Student: The target is a transporter from a Myxococcales bacterium, possibly just one domain of it. Its sequence is: MNAHRELNELLAKLKPQLLDGPFVFCTLDEQAMPAASNLQPRASVMEPEGLSVVLTEAQARDLGLPYEGVFRCITLTVQSSLEAVGLTAAVATALADDGIAANVIAGRHHDHLLVPQAQASEAMQTLRRLSASVR

The binder is a nanobody, numbered sequentially rather than by an antibody scheme, and it starts as: EVKLVESGGGLVQPGGSLRLSCAASGSVTILVLMGWYRQTPGKQRDLVADINLIGRANYGDSVKGRFTISRDNTKNTVYLQMNSLKPEDTAVYYCYGLSSSGRGYWGQGTQVTVSS

Computed backbone of the complex, before any changes:
């Protein structure tokens, strides 16, 4: 089996999609967690500092929650298994080579990238070039 | 330190009304969201209603149209007007507050019992 061939097939079908945004990261403490599900966050992850949640910027502003940066979400519409090797690394490397921070969230069916809002158009171009480069 | 104190619970007949109050005291901390959750034994707390600083409210589906939430920002107090009460509304009702720093606060709870 050829790992390069399998990776190139995934990259060829990457088909990145820029979602409506914008999004921000907020932290909620343990006492706030019962309310967190009612916010319907885009993603959440438990950390020692509290629950990290990805909310729309509008939600965070309506609630007065602090945040430091504004992001857009790019979904990689190719379906990949949790066992796929190299896809996340290739995507993150391509973005890093162009100076774009990528905050990767692995879903059950797709990977999602949160990139700075100012670099979202550039990030889409980088991903399209990456996908084209293996065809 | 924020302390939330509920009042207004009690026993009421089906179809009756109650008004719950919750005052935040002991701090100048701004609560950007205040509201009510309720809990029956063996279950998680469910959202009843919440309201933000500018008066935008959300309601649980089972109470829409029967309950009204409001707040008085000058008194740092949230109110829940509960009309057309049903036996299913029987629960401990907890006041909840969220600060701008993302910290949650809970009251001790007040019992509401709807029974003939």
């Amino acid at each position: 089996m050829n790992a390069h061939r399998e990776l190139n097939e995934l990259l060829a079908k990457l088909k990145p999609q820029l979602l409506d945004g914008p999004f921000v990261f907020c932290t909620l403490d343990e006492q706030a967690m019962p309310a967190a599900s009612n916010l319907q966050p885009r993603a959440s992850v438990m950390e020692p500092e509290g629950l990290s949640v990805v909310l729309t910027e509008a939600q965070a502003r309506d609630l007065g929650l602090p945040y430091e940066g504004v992001f857009r979400c790019i979904t990689l519409t190719v379906q990949s298994s949790l066992e796929a090797v190299g896809l996340t690394a290739a995507v993150a490397t391509a973005l890093a080579d162009d100076g774009i921070a990528a905050n990767v969230i692995a879903g059950r069916h797709h990977d999602h990238l949160l990139v700075p809002q100012a670099q979202a158009s550039e990030a889409m171009q980088t991903l399209r070039r990456l996908s084209a480069s293996v065809r | 330190e924020v302390k939330l104190v509920e009042s207004g619970g009690g026993l009421v007949q089906p179809g009756g009304s109650l008004r719950l109050s919750c005052a935040a005291s002991g701090s100048v901390t701004i609560l950007v969201l205040m509201g009510w959750y309720r809990q029956t034994p063996g279950k998680q707390r469910d959202l009843v209603a919440d309201i933000n600083l500018i008066g935008r409210a959300n309601y649980g589906d089972s109470v829409k149209g029967r309950f009204t939430i409001s707040r008085d920002n000058t008194k740092n107090t949230v109110y829940l007007q509960m009309n057309s009460l049903k036996p299913e509304d029987t629960a401990v009702y907890y006041c909840y507050g969220l600060s701008s720093s993302g910290r949650g606060y809970w009251g001790q709870g007040t019992q509401v019992t709807v029974s003939s």

Where does it sit?

Tutor: The site spans target residues C26 to Q40 and D62 to P66, each stretch mixing helix and loop, the first also including a strand. The nanobody's CDR1 lies against target L63, CDR2 forms a salt bridge to D62, and CDR3 meets D29, while framework residues reach Q31, P34, A35 and N38. All structures and binding outcomes here come from computation, not measurement.

Student: What does L33I in CDR1 do?

Tutor: It is predicted to destabilize the complex. Binder L33 rests against target L63, and with isoleucine, which branches closer to the backbone, no reliable pose emerges. We keep the starting sequence as the working design.

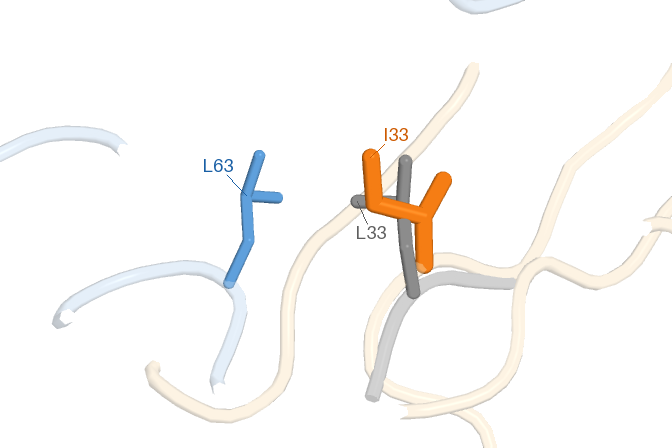
L33I beside target L63, with the old side chain gray, the new one orange and target residues blue. These views use one predicted model apiece and draw its polar contacts as dashes; a bond that most other predictions lack is treated as absent in the text.

Student: And N52D in CDR2?

Tutor: This mutation is also predicted to destabilize the complex. Binder N52 only grazes target D62, so aspartate may bring like charges together, though the variant's placement is too uncertain to tell.

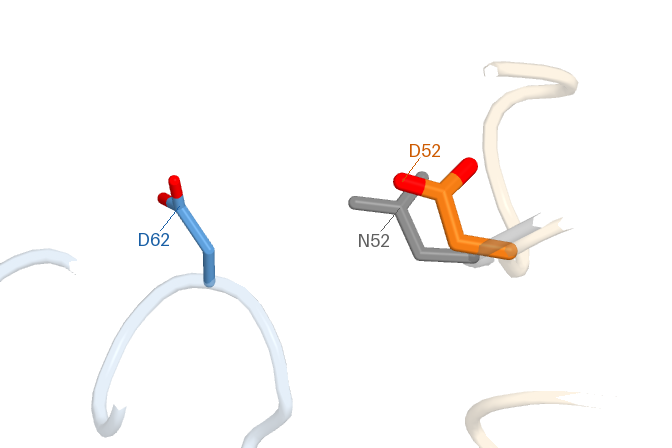
N52D with target D62.

Student: What about Y96H with G102A, both in CDR3?

Tutor: Predicted stability is about unchanged, so neither is kept. Binder Y96 leans on target A35, whereas histidine hydrogen-bonds to the backbone of Q31. A102 preserves the backbone hydrogen bond to target D29. Binder L98 gains contact with A32, and W106 swaps its bond to the Q31 backbone for another to that residue.

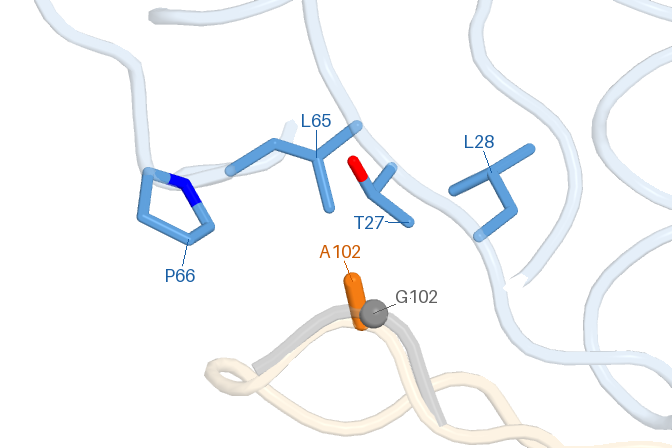
G102A among target T27, L28, L65 and P66.

Student: Suppose L33I comes with S100A?

Tutor: The pair is predicted to destabilize the complex, and no dependable pose results. Binder S100 only skims target G64, L65 and P66, and removing its hydroxyl does not offset the isoleucine.

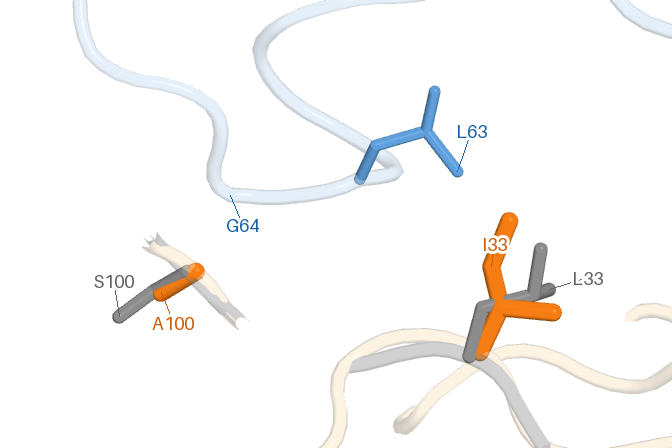
S100A and L33I near target L63 and G64.

Student: How about V32F and L33E?

Tutor: A less stable complex is predicted, with no clear placement. Both original side chains lie against target L63. A bulky ring could crowd that hydrophobic patch and a carboxylate could be costly to bury there, but their effects cannot be separated.

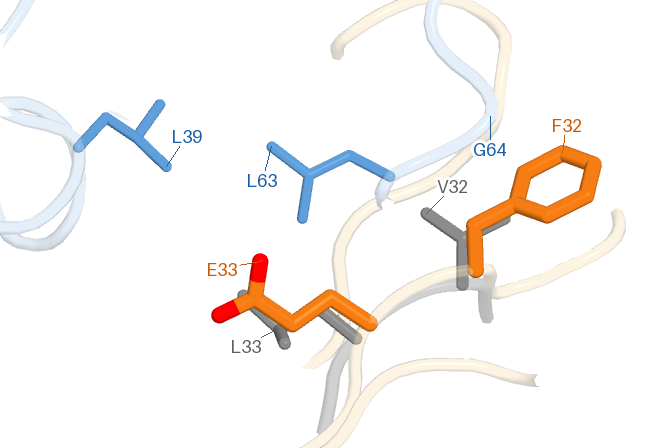
V32F and L33E with target L39, L63 and G64.

Student: Y96K together with S100E?

Tutor: They are predicted to destabilize the complex. One charge replaces the ring on target A35, and another replaces the serine near G64 to P66. Neither may find a partner, but without a trustworthy pose that remains a guess.

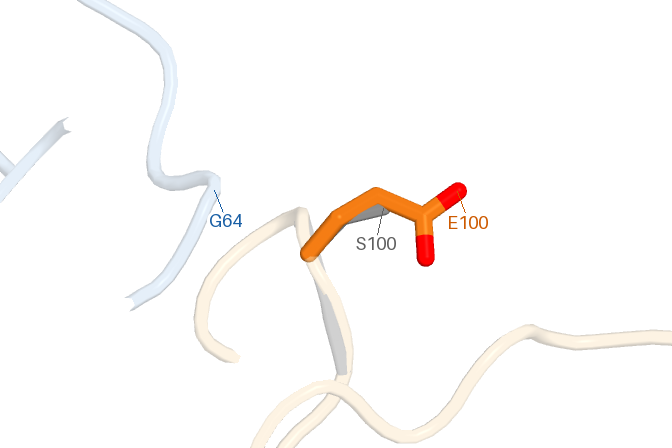
S100E near target G64, with the variant laid onto the earlier design's pose.

Student: What happens with S101L and R103L in CDR3?

Tutor: They leave predicted stability much the same and are not adopted. Either residue at 101 just brushes target T27. L103 still lies against target D29 but loses arginine's salt bridge, which suggests that this charge pair is dispensable.

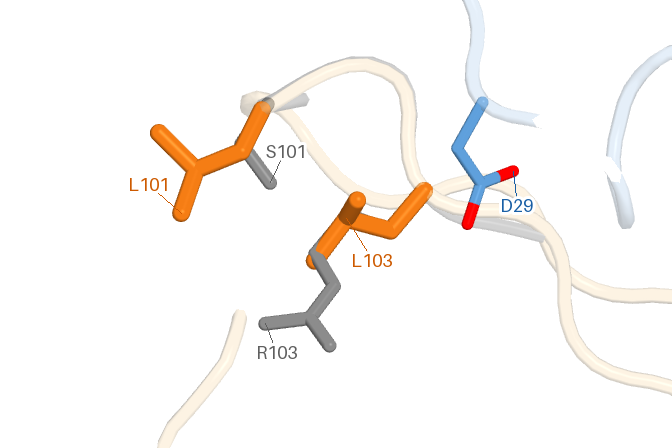
R103L and S101L with target D29.

Student: And Y96T with G104L?

Tutor: This variant is predicted to destabilize the complex, and its pose is unresolved. Threonine removes the ring from target A35. Binder G104 hydrogen-bonds to target D29 through its backbone, and a side chain might obstruct that approach. Either could be responsible.

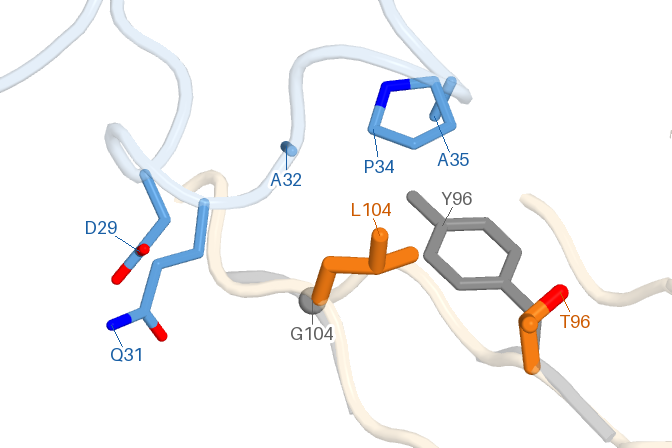
G104L and Y96T with target D29, Q31, A32, P34 and A35.

Student: What does L98W do in CDR3?

Tutor: Tryptophan is predicted to destabilize the complex. Binder L98 makes only slight contact with target L28 and A32, yet the variant cannot be placed reliably. The gap is perhaps too small for an indole ring.

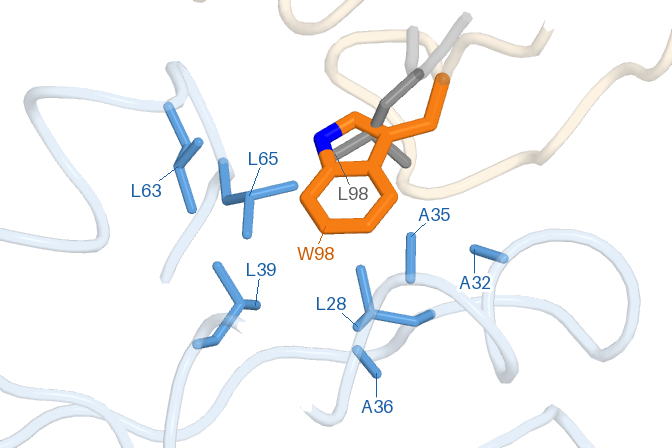
L98W among target L28, A32, A35, A36, L39, L63 and L65.

Student: What about L33I with Y96N?

Tutor: Together they are predicted to stabilize the complex, and this becomes the working design. Binder residue 33 leaves target L63 and settles against A35, N38 and L39. N96 gives up tyrosine's contact with A35, hydrogen-bonds to the Q31 backbone and touches P34.

The interface rearranges around them. Binder D50 now bonds to target N38 as Y37 lets go, R56 trades its D62 salt bridge for a hydrogen bond to Q40, and W106 loses its bond to the Q31 backbone. Since L33I alone is unfavorable, the smaller residue at 96 may permit a shift that suits isoleucine, though Y96N is never seen alone.

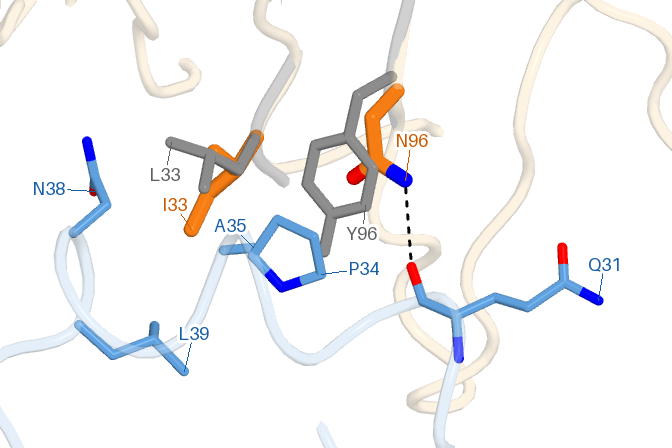
L33I and Y96N with target Q31, P34, A35, N38 and L39, the old binder laid onto the new pose.

Student: From there, what does I33S do?

Tutor: It is predicted to destabilize the complex severely, leaving no credible pose. Small, polar serine presumably cannot cover target A35, N38 and L39 as isoleucine does. I33 stays.

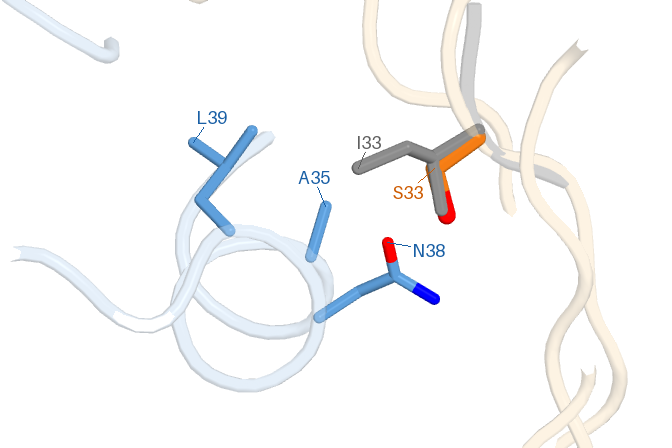
I33S with target A35, N38 and L39, the variant laid onto the earlier design's pose.

Student: And I54L in CDR2 with R103H?

Tutor: These are predicted to stabilize the complex, so both enter the working design. Binder I54 has no consistent partner, but leucine reaches target D62 and L63. R103 by now only grazes target D29 and A32, whereas histidine hydrogen-bonds to D29. Binder N52 also gains contact with L63, and R56 with Q40. Either mutation, or both, could supply the benefit.

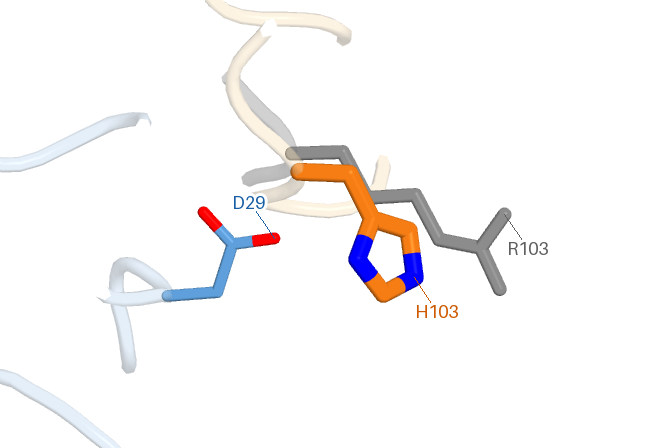
R103H with target D29.

Student: How do I51V and G104Y fare?

Tutor: The prediction is a strongly destabilized complex with no settled pose. Binder I51 hardly meets target N38, while G104 supplies a backbone bond to D29. As with leucine there, crowding at 104 is plausible, but neither variant isolates it.

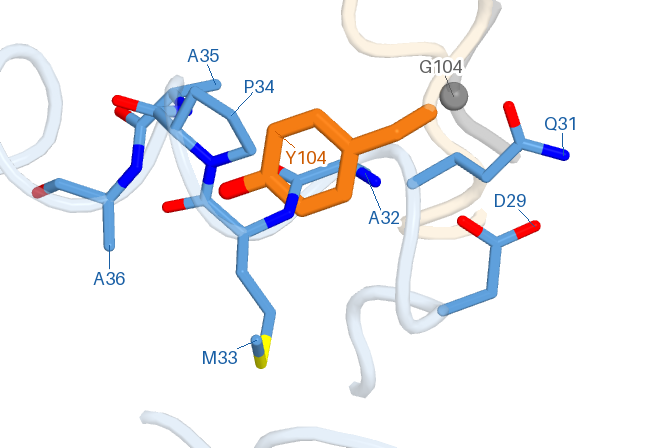
G104Y with target D29 and Q31 to A36, the variant laid onto the earlier design's pose.

Student: What about D50T in CDR2 and Y105I in CDR3?

Tutor: They are predicted to destabilize the complex greatly. T50 keeps a hydrogen bond to target N38 but loses aspartate's snug fit against it, and residue 105 merely skims Q31 either way. Binder N52 leaves target L63, while L98 gains A32. These modest changes do not explain so large a drop.

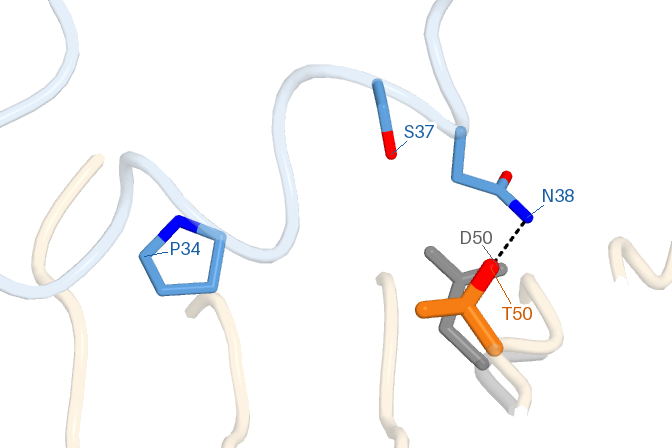
D50T with target P34, S37 and N38.

Student: And G102L?

Tutor: Leucine is predicted to stabilize the complex substantially, and it joins the working design. It retains glycine's backbone bond to target D29 and adds a side chain that nestles against C26, T27, L65 and P66. Binder V32 also gains target L65, and N52 bonds to N38. Filling this largely nonpolar patch probably explains the gain. Alanine, in the earlier neutral pair, may be too short to do so.

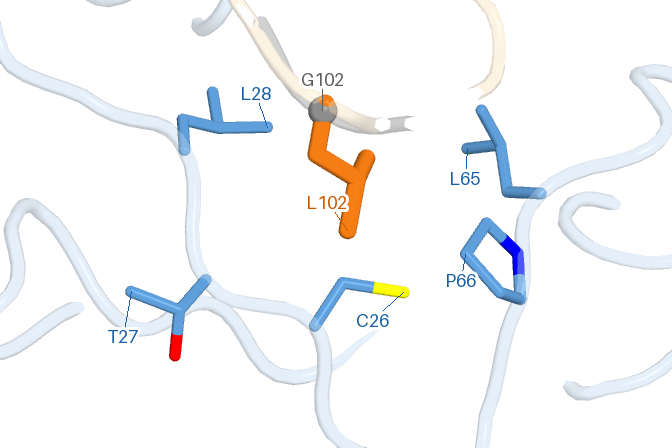
G102L among target C26, T27, L28, L65 and P66.

Student: Which design is best overall?

Tutor: The one carrying L33I, I54L, Y96N, G102L and R103H. It is predicted to form a far more stable complex than the start, with a confidently modelled interface. Its sequence is: EVKLVESGGGLVQPGGSLRLSCAASGSVTILVIMGWYRQTPGKQRDLVADINLLGRANYGDSVKGRFTISRDNTKNTVYLQMNSLKPEDTAVYYCNGLSSSLHGYWGQGTQVTVSS

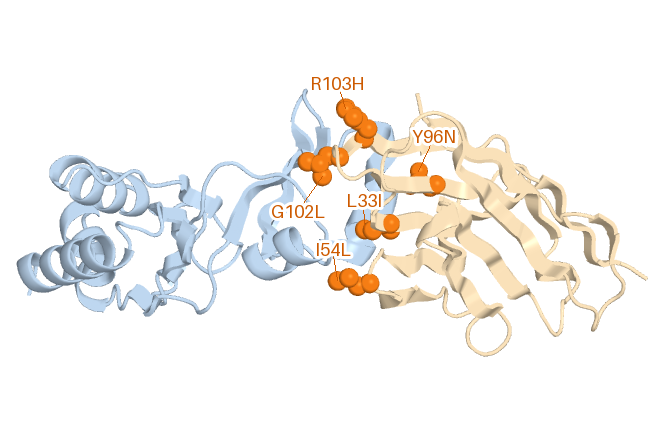
The final complex, with the target pale blue, the binder pale orange and side chains that differ from the start as orange spheres.

Student: So what does this target want from a binder?

Tutor: The predictions favor aliphatic side chains on its hydrophobic patches: binder L102 against target C26, T27, L65 and P66, I33 against A35 and L39, and V32 and L54 around L63. I33 is favored in partnership with the compact, polar N96, which bonds to the target's Q31 backbone. Binder L98 covers target L28 and A35, and W106 covers Q31 and P34.

Around these, they favor hydrogen bonds, and neither starting salt bridge survives. Target D29 takes bonds from binder H103 and the backbones of 102 and 104, while N38 engages binder D50, N52 and R56.

They disfavor serine at binder position 33 and, at least in the starting design, tryptophan at 98 and aspartate at 52. More tentatively, since the evidence comes from paired mutations, keep G104 and D50, and avoid bulk at 32 and new charges at 33, 96 and 100.